Q: The target is a mannose-6-phosphate isomerase-like protein of the cupin superfamily, possibly one domain of it, and the binder is an antibody Fv. These are the sequences, numbered straight along each chain.

Target: MPASVIDRRDGRPDGENWTENFEELPGGAGISIILESTSEAGAGPRLHRHPYAETFVIRRGSAVFTIGADKVAARAGQVLVVPAGTPHKFTTGPDGYEAVHIHAGPRFVTEWLE

Starting Fv: VH: EVQLQESGPSLVKPSQTLSLTCSVTGDFRSIYRWSWIRKFPGNKLEYMGYINYYESIHYHPSLKSRISITRDTSKNQYYLQLNSVTTEDTATYYCASNDLDVWGAGTTVTVSS VL: DIVLTQSPATLSVTPGDSVSLSCRASQSIRNKLHWYQQKSHESPRLLIKYANRLVSGIPSRFSGSGSGTDFTLSINSVETEDFGMYFCQQSYIASKTFGGGTKLEIK

A model of the two together, with the target as the first chain:
Amino acid sequence: MPASVIDRRDGRPDGENWTENFEELPGGAGISIILESTSEAGAGPRLHRHPYAETFVIRRGSAVFTIGADKVAARAGQVLVVPAGTPHKFTTGPDGYEAVHIHAGPRFVTEWLE
Amino acid sequence: EVQLQESGPSLVKPSQTLSLTCSVTGDFRSIYRWSWIRKFPGNKLEYMGYINYYESIHYHPSLKSRISITRDTSKNQYYLQLNSVTTEDTATYYCASNDLDVWGAGTTVTVSS
Amino acid sequence: DIVLTQSPATLSVTPGDSVSLSCRASQSIRNKLHWYQQKSHESPRLLIKYANRLVSGIPSRFSGSGSGTDFTLSINSVETEDFGMYFCQQSYIASKTFGGGTKLEIK
């Protein structure tokens, strides 16, 4: 199959707070991707889980993750993996947060626990 | 190009729940965050909270016990519920996209007996 | 909460005047300060983001400056269409706040 180039909607994000989502990627890629950026402290999702693992590639800033019963501080330069079925959430730190979230499934599947 | 339009009741009685809808048309897939803001009589603006694409939510601390922001992606609609309203909740309510760069026209809600 | 204090509350000017509007934050918000215009019976309109970045489509007579706690919106040669309310807004934390506004009115 030829390679695919996926265009972003209406150009690039401007500013420091944005999210871009990619799912149902062609060619059998088998993952879904979130590109996330925020300059805001105290942001983050409600507690949730997925039927697949989620990998967080942290590019800027920091966040404190709740993963099961544990709290994990993560920061730029780290890669965090949350196993399939594991409840998690995070709260962004004082310098914000920028990361790539990789879902190990072709579509986002989320069970909200909060 | 994206347009936002608020809808809901213009009059709500004290102690009831205020429910508003934000309908999005145009290139709605460029929107990653939906916020609710209100303007009180006297021109004071208050940021109420947001929901993002992933249903990450933030609520203003003073409203946290009364506010709910939700969405229905199949209808491209975003909802505000504010419970137990009082006359102090009389305001013009706006929805806004992303970093508050596009705003709806606003809908005025009066809380009165 | 991060309190934003705008001054003056009202500014009366003649078209052609140049003006400056002040916004002071209760703590440093770095450059996370944005400016809005709201005319009567209209929605707020974003003018400046991140202290000094002019939004596409906004006239170049508008400019912003400052960082930390002290911020300024400047309008060179005010035009009749510029009269209305001006608000500052911080996005340093998720609990965003607005200033109380400055009314720009014709003298």

How does the starting design sit?

A: Both chains touch the target, largely through charge. I mark binder residues VH or VL; unmarked residues are the target's. VH Arg33 and VL Lys96 form salt bridges with Glu40, VL Lys32 with Glu16, VL Lys49 with Asp14 and VL Arg30 with Asp95. VH Tyr53 and Tyr54 lie against Phe108, and VH Tyr32 against Thr19. Every structure and every verdict here comes from computation, not from a binding measurement.

Q: The first round pairs two swaps, VH Ile57→Arg / VL Arg30→Asn. Ile57 rests on Arg46, and Arg30 holds Asp95. What happens?

A: Computed binding goes down, and the start remains the current lead. The new contacts can't be read, because the modelled placement is unreliable. One plausible reason is charge: Arg57 would bring a second positive group towards Arg46, while Asn30 gives up the charge that pairs with Asp95.

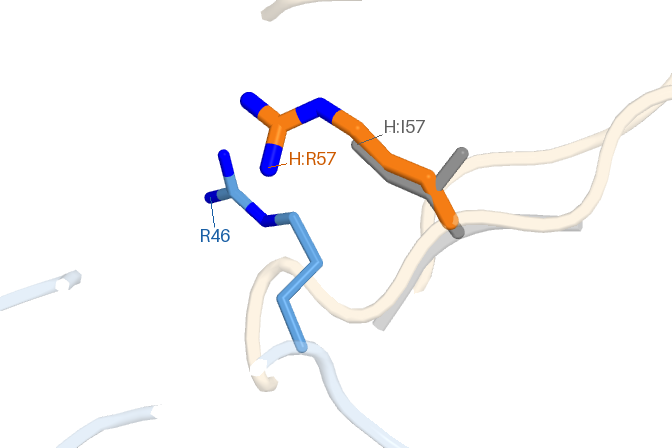
VH Ile57→Arg, laid onto the earlier design's pose, near Arg46, with the old side chain gray, the new one orange and the target blue. These views use one predicted model apiece and draw its polar contacts as dashes; the text follows the consensus of the predictions, so the two can differ.

Q: Next is VL Lys32→Arg alone. The lysine bridges to Glu16 and lies along Ser39. Does it matter which positive residue sits there?

A: Apparently so: the arginine version is expected to be a weaker binder, and the lead stands. Its placement is also uncertain, so no contact explains the drop. Positive charge by itself doesn't seem to be enough here.

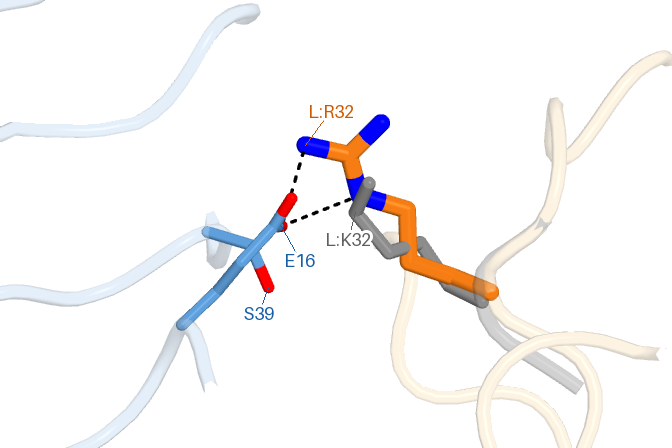
VL Lys32→Arg, with Glu16 and Ser39.

Q: Round three makes four swaps, VH Asp27→Arg / VH Tyr32→Lys / VH Ile57→Asp / VL Lys32→Asn. Asp27 has no lasting contact; Tyr32 lies on Thr19, Ile57 on Arg46, and VL Lys32 bridges to Glu16. How does the set do?

A: It loses ground in computed binding, so none of the four is kept. The pose is too uncertain to give new contacts, and the blame can't be divided. A likely contributor is Asn32 in VL, which has no charge to offer Glu16.

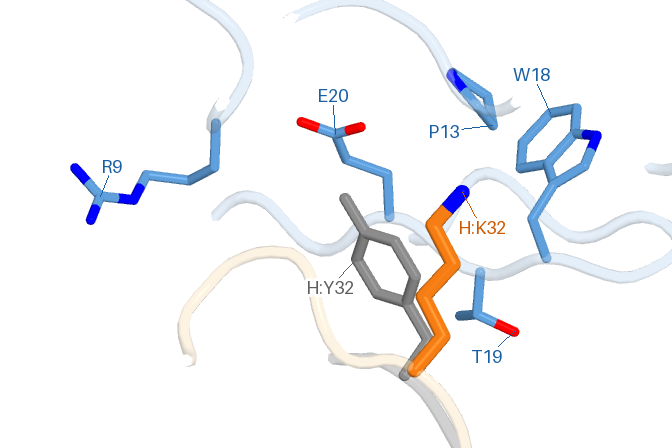
VH Tyr32→Lys, laid onto the earlier design's pose, near Arg9, Pro13, Trp18, Thr19 and Glu20.

Q: Now a single swap, VH Asn52→Lys. The asparagine only grazes Thr19. What does lysine do?

A: Computed binding goes up by a large margin, and Lys52 enters the current lead. It forms a salt bridge with Glu36, an acid the starting design leaves unpaired. That new charge pair is the likely reason, though nearby contacts shift too: VH Tyr53 now lies on Arg9, while VH Ser56 and Ile57 let go of Pro45 and Arg46.

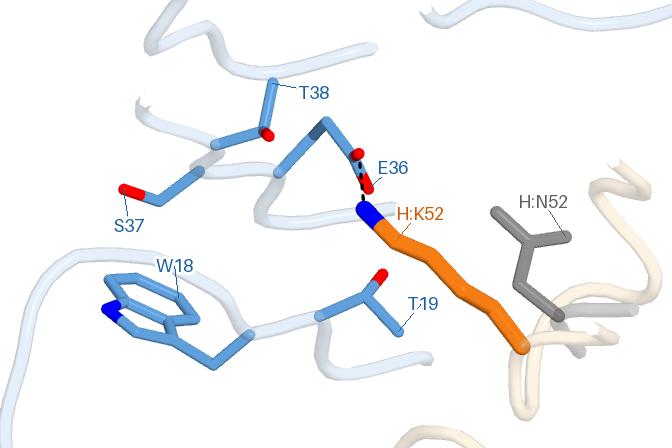
VH Asn52→Lys, with Trp18, Thr19, Glu36, Ser37 and Thr38.

Q: On that lead, round five tries VL Tyr92→Lys / VL Ala94→Val. Both residues pair with Ala41 through their backbones, and Ala94 also touches Ala43. What changes?

A: The pair is expected to be a stronger binder, and both swaps are carried forward. The backbone pairing survives. Lys92 adds a hydrogen bond to the backbone of Pro94, and Val94 covers Gly42 as well as Ala43. The extra polar contact and the larger nonpolar surface may both help, but the round doesn't separate them.

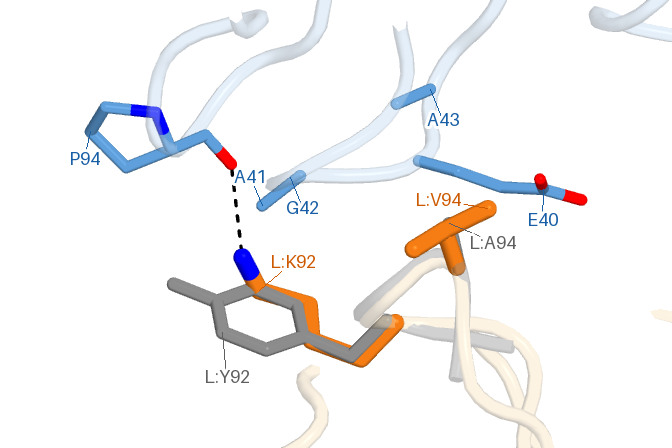
VL Tyr92→Lys / Ala94→Val, with Glu40, Ala41, Gly42, Ala43 and Pro94.

Q: Round six is VH Lys52→Gly / VL Ile93→Val. Lys52 bridges to Glu36 and hydrogen-bonds to Thr19; Ile93 just brushes Glu40 and Ala41. What is the verdict?

A: Down in computed binding, so the lead keeps Lys52 and Ile93. Gly52 touches nothing lasting, while Val93 settles against Ala41. Glycine has no side chain to answer Glu36, which probably accounts for much of the loss, though two swaps are made at once.

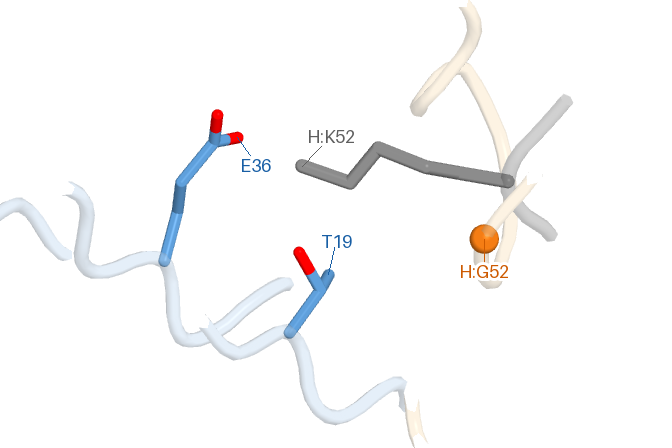
VH Lys52→Gly, with Thr19 and Glu36.

Q: What about VH Arg33→His, by itself? The arginine bridges to Glu40.

A: This one is expected to be a far weaker binder, and Arg33 stays. The histidine makes no lasting contact, although VL Tyr50 gains some with Gly15 and Glu16. Histidine is shorter and often uncharged, so it probably can't replace the bridge to Glu40.

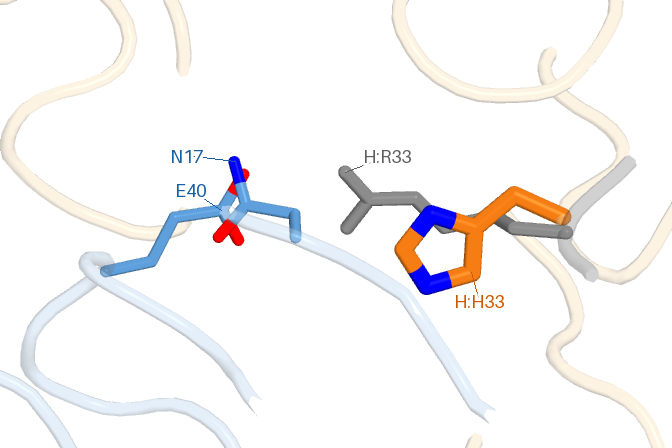
VH Arg33→His, with Asn17 and Glu40.

Q: Round eight joins VH Ser30→Pro / VL Val94→Thr. Ser30 only skims Arg9, Asp10 and Gly11; Val94 pairs with Ala41 and covers Gly42 and Ala43. Any effect?

A: Almost none. Computed binding stays about level, and the lead is unchanged. Pro30 still skims Arg9 and Asp10. Thr94 keeps the old contacts and adds a hydrogen bond to Glu40, which earns no visible benefit, perhaps because Glu40 already has charged partners.

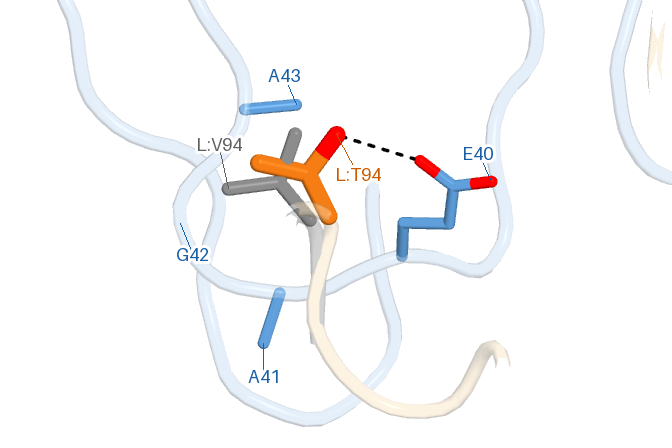
VL Val94→Thr, with Glu40, Ala41, Gly42 and Ala43.

Q: Then VH Tyr32→Phe, which removes one hydroxyl. The tyrosine hydrogen-bonds to the backbone of Asn17 and lies against Asn17, Trp18 and Thr19. Is the hydroxyl needed?

A: Seemingly not: the prediction is roughly even, and Tyr32 stays for now. Phe32 loses the hydrogen bond but covers the same three residues. The aromatic ring probably does most of the work.

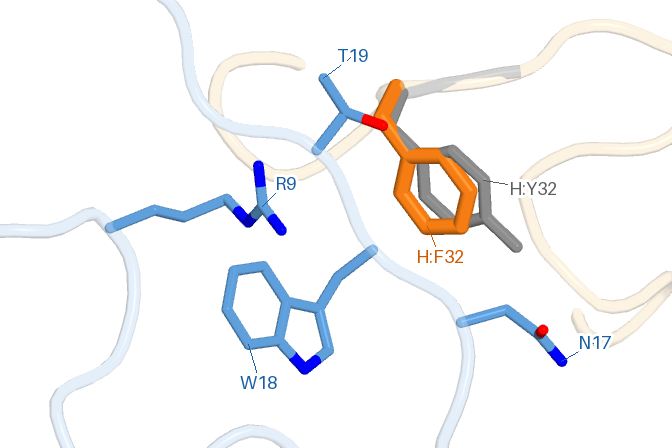
VH Tyr32→Phe, with Arg9, Asn17, Trp18 and Thr19.

Q: Round ten brings in two prolines, VH Ser56→Pro / VL Ile93→Pro. Ser56 grazes Pro45 and Trp112, and Ile93 grazes Glu40 and Ala41. Can the loops take them?

A: Computed binding falls sharply, and neither is kept. The modelled placement is unreliable, so contacts don't settle the cause. Proline restricts the backbone, and VL 93 sits between two residues whose backbones pair with Ala41, so disruption there is a reasonable suspicion.

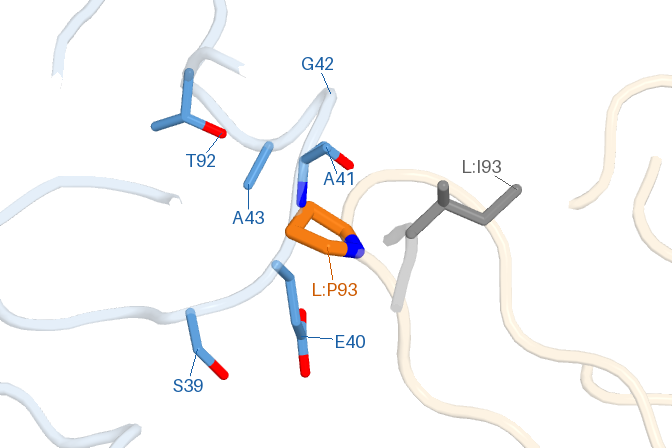
VL Ile93→Pro, laid onto the earlier design's pose, near Ser39, Glu40, Ala41, Gly42, Ala43 and Thr92.

Q: Round eleven takes four VH swaps, Tyr32→Phe / Tyr54→Leu / Asp99→Glu / Asp101→Glu. Tyr32 is as before; Tyr54 hydrogen-bonds to Glu23 and lies on Asn21, Glu23 and Phe108; Asp99 sits uncomfortably near the like-charged Glu40; Asp101 touches nothing lasting. And together?

A: Computed binding goes up, and all four join the current lead. Leu54 rests on Asn21, Ile34 and Phe108. Glu99 hydrogen-bonds to Asn17 and to the backbones of Glu16 and Asn17, and Glu101 still touches nothing. The longer acid at 99 may reach partners that aspartate misses, but no single swap can claim the gain. Phe32 alone makes little difference in round nine.

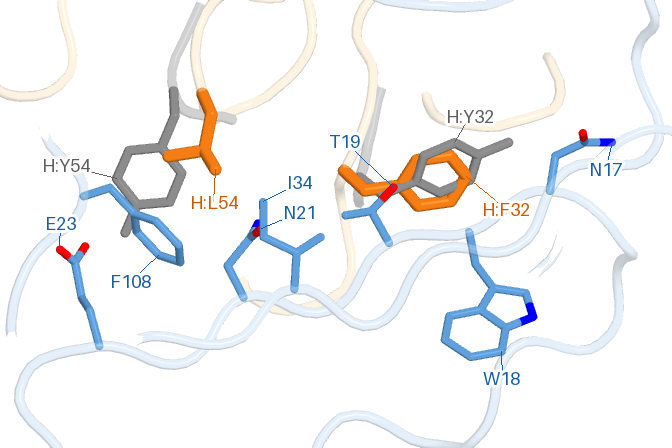
VH Tyr32→Phe / Tyr54→Leu, with Asn17, Trp18, Thr19, Asn21, Glu23, Ile34 and Phe108.

Q: Next, VL Arg30→Tyr / VL Ser91→Arg. Arg30 bridges to Asp95; Ser91 grazes Ser39 and Glu40. Is that a good trade?

A: The double swap is expected to be a weaker binder, and the lead holds. Arg91 does form a salt bridge with Glu40, but Tyr30 only grazes Asp95, and VH Glu99 loses some contacts. Perhaps a further positive partner for Glu40 can't repay the lost charge pair at Asp95.

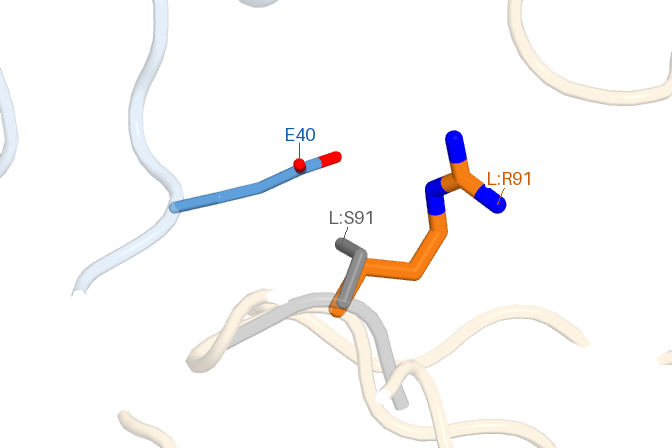
VL Ser91→Arg, with Glu40.

Q: Round thirteen is VH Leu54→Ile / VL Lys92→Tyr / VL Ile93→Phe / VL Lys96→Asp. Leu54 covers Asn21, Ile34 and Phe108; Lys92 bonds to the backbone of Pro94; Ile93 grazes Glu40 and Ala41; Lys96 bridges to Glu40. Where does this go?

A: Down, and all four are dropped. Ile54 loses Asn21, Tyr92 keeps its hydrogen bond and lies on Ala41 and Pro94, and Phe93 merely grazes Ala41. Asp96 now faces Glu40 with the same charge, a likely source of repulsion, though the swaps aren't tested apart.

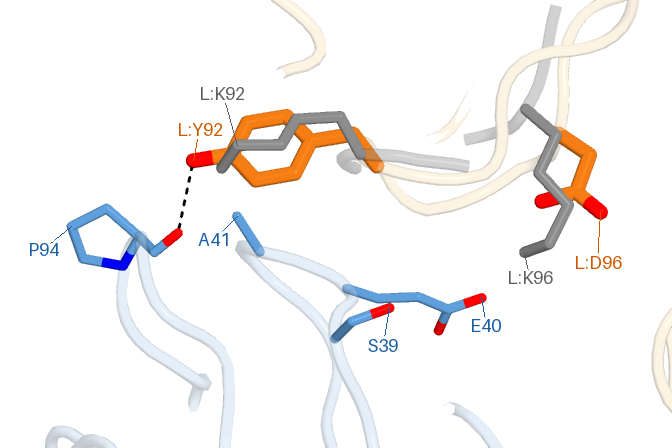
VL Lys92→Tyr / Lys96→Asp, with Ser39, Glu40, Ala41 and Pro94.

Q: Another four: VH Leu54→Tyr / VH Glu99→Gly / VL Ile93→Thr / VL Val94→Ala. Leu54 has its nonpolar contacts, Glu99 its hydrogen bonds around Glu16 and Asn17, Ile93 its light touch, and Val94 its cover over Gly42 and Ala43. What is the result?

A: Computed binding drops, and the lead is untouched. Tyr54 regains a hydrogen bond to Glu23 and keeps Phe108, Thr93 still grazes, and Ala94 gives up Gly42. Gly99 contacts nothing lasting. With no side chain there, the polar contacts of Glu99 vanish, which may be the main cost.

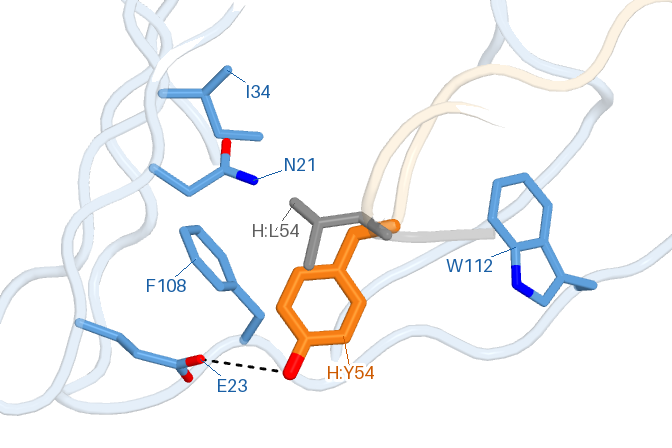
VH Leu54→Tyr, with Asn21, Glu23, Ile34, Phe108 and Trp112.

Q: Round fifteen tries VH Phe32→Tyr / VH Arg33→Leu / VL Arg53→Ser / VL Lys92→Arg. Phe32 lies on Asn17, Trp18 and Thr19; Arg33 bridges to Glu40; Arg53 hydrogen-bonds to the backbone of Asp14; Lys92 to that of Pro94. Does the set hold up?

A: No, it is expected to be a weaker binder, and nothing is carried forward. Tyr32 regains its bond to the backbone of Asn17, and Arg92 keeps its contacts and lies on Pro94. But Leu33 only grazes Asn17, and Ser53 touches nothing lasting. Leucine has no charge for Glu40, a probable part of the loss.

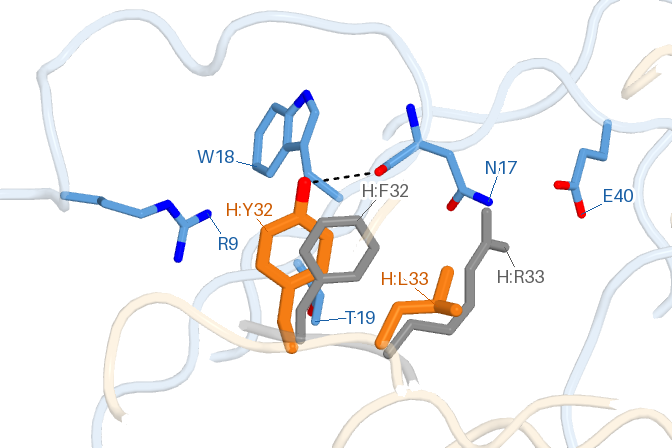
VH Phe32→Tyr / Arg33→Leu, with Arg9, Asn17, Trp18, Thr19 and Glu40.

Q: Now VH Leu54→Tyr / VL Lys32→Ser. Leu54 has its nonpolar patch, and Lys32 its bridge to Glu16. What follows?

A: A steep fall in computed binding; both old residues stay. The whole pose shifts. Tyr54 ends up against Ile34, Pro45, His101 and His103, with hydrogen bonds to Glu54 and His103, while Ser32 only grazes Gly15. Losing the charge opposite Glu16 may loosen the original placement, but the two swaps can't be separated.

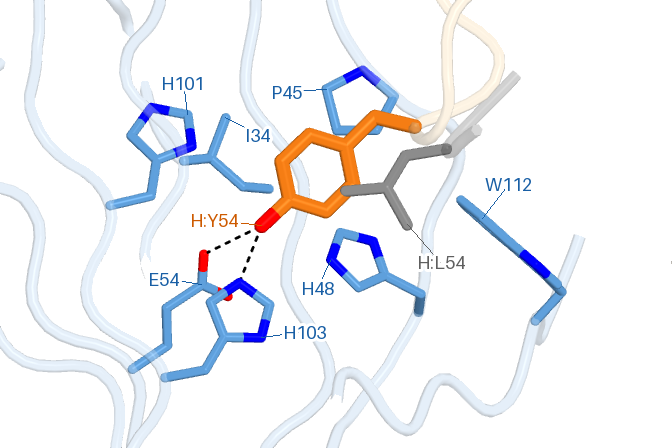
VH Leu54→Tyr, with the old binder laid onto the new pose, near Ile34, Pro45, His48, Glu54, His101, His103 and Trp112.

Q: Round seventeen changes four VH residues, Ser30→Tyr / Arg33→Lys / Lys52→Phe / Glu99→Tyr. Ser30 lies on Asp10 and bonds to it through its own backbone; Arg33 bridges to Glu40, Lys52 to Glu36, and Glu99 hydrogen-bonds around Asn17. How does it fare?

A: Much worse in the prediction, and the lead stands. The placement is unreliable, so the new contacts stay unknown. Phe52 can't form a salt bridge with Glu36, one likely loss among several possible ones.

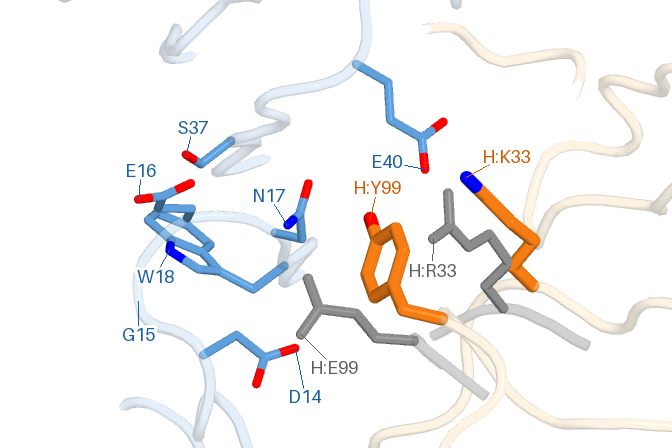
VH Arg33→Lys / Glu99→Tyr, with Asp14, Gly15, Glu16, Asn17, Trp18, Ser37 and Glu40.

Q: And VL Lys49→Glu, a framework residue that bridges to Asp14?

A: Computed binding goes down heavily, and Lys49 is retained. Glu49 only grazes Arg12, and VH Glu99 loses its contacts with Gly15 and the backbones of Glu16 and Asn17. The swap sets a negative charge near Asp14, so repulsion in place of attraction is the likely cause.

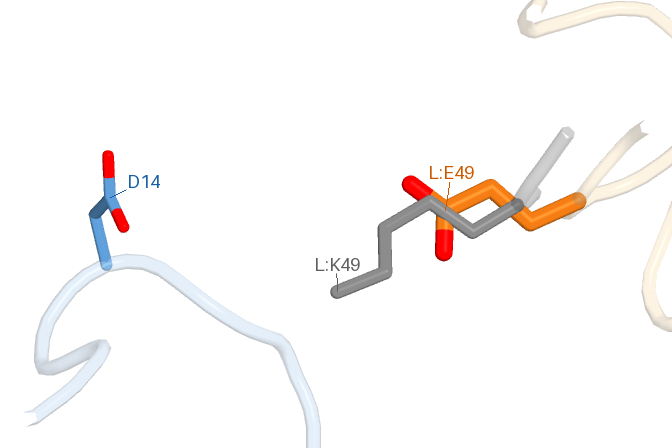
VL Lys49→Glu, with Asp14.

Q: So which design finishes on top?

A: The lead from round eleven. It differs from the start by VH Tyr32→Phe / Asn52→Lys / Tyr54→Leu / Asp99→Glu / Asp101→Glu and VL Tyr92→Lys / Ala94→Val, and is expected to be a much stronger binder than the start.

Final Fv: VH: EVQLQESGPSLVKPSQTLSLTCSVTGDFRSIFRWSWIRKFPGNKLEYMGYIKYLESIHYHPSLKSRISITRDTSKNQYYLQLNSVTTEDTATYYCASNELEVWGAGTTVTVSS VL: DIVLTQSPATLSVTPGDSVSLSCRASQSIRNKLHWYQQKSHESPRLLIKYANRLVSGIPSRFSGSGSGTDFTLSINSVETEDFGMYFCQQSKIVSKTFGGGTKLEIK

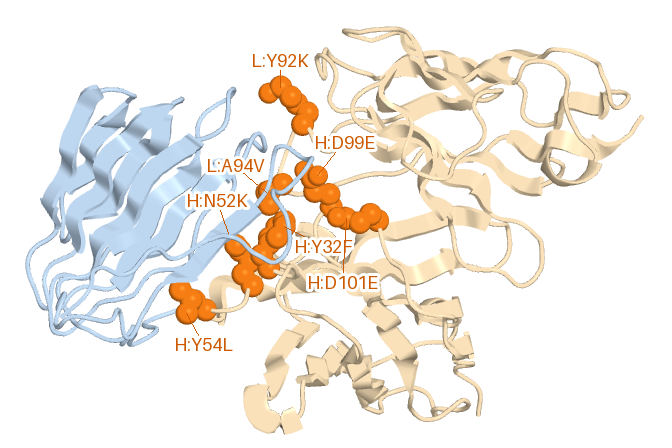
The whole final complex, target pale blue and binder pale orange, with the side chains that differ from the start as orange spheres.

Q: What does this target want from a binder?

A: Above all, the predictions favor positive side chains facing its acids. The clearest single-swap evidence is for VH Lys52 opposite Glu36, VH Arg33 opposite Glu40 and VL Lys49 opposite Asp14. VL Lys32, opposite Glu16, also looks specific, since even arginine does worse. VL Arg30 at Asp95 and VL Lys96 at Glu40 fit the pattern, but are tested only alongside other swaps.

Elsewhere, VH 32 favors an aromatic ring on Trp18 and Thr19, with or without the hydroxyl. VH Leu54 suits the patch of Asn21, Ile34 and Phe108, and VH Glu99 suits the polar groups around Asn17, though both rest on combined swaps. So do VL Lys92 and Val94, and threonine at VL 94 seems tolerated.

What the predictions advise against is removing or reversing those positive charges. Prolines at VH 56 and VL 93 also look risky as a pair. A new contact is no guarantee of a gain: VL Arg91 gains a salt bridge, yet its round still loses.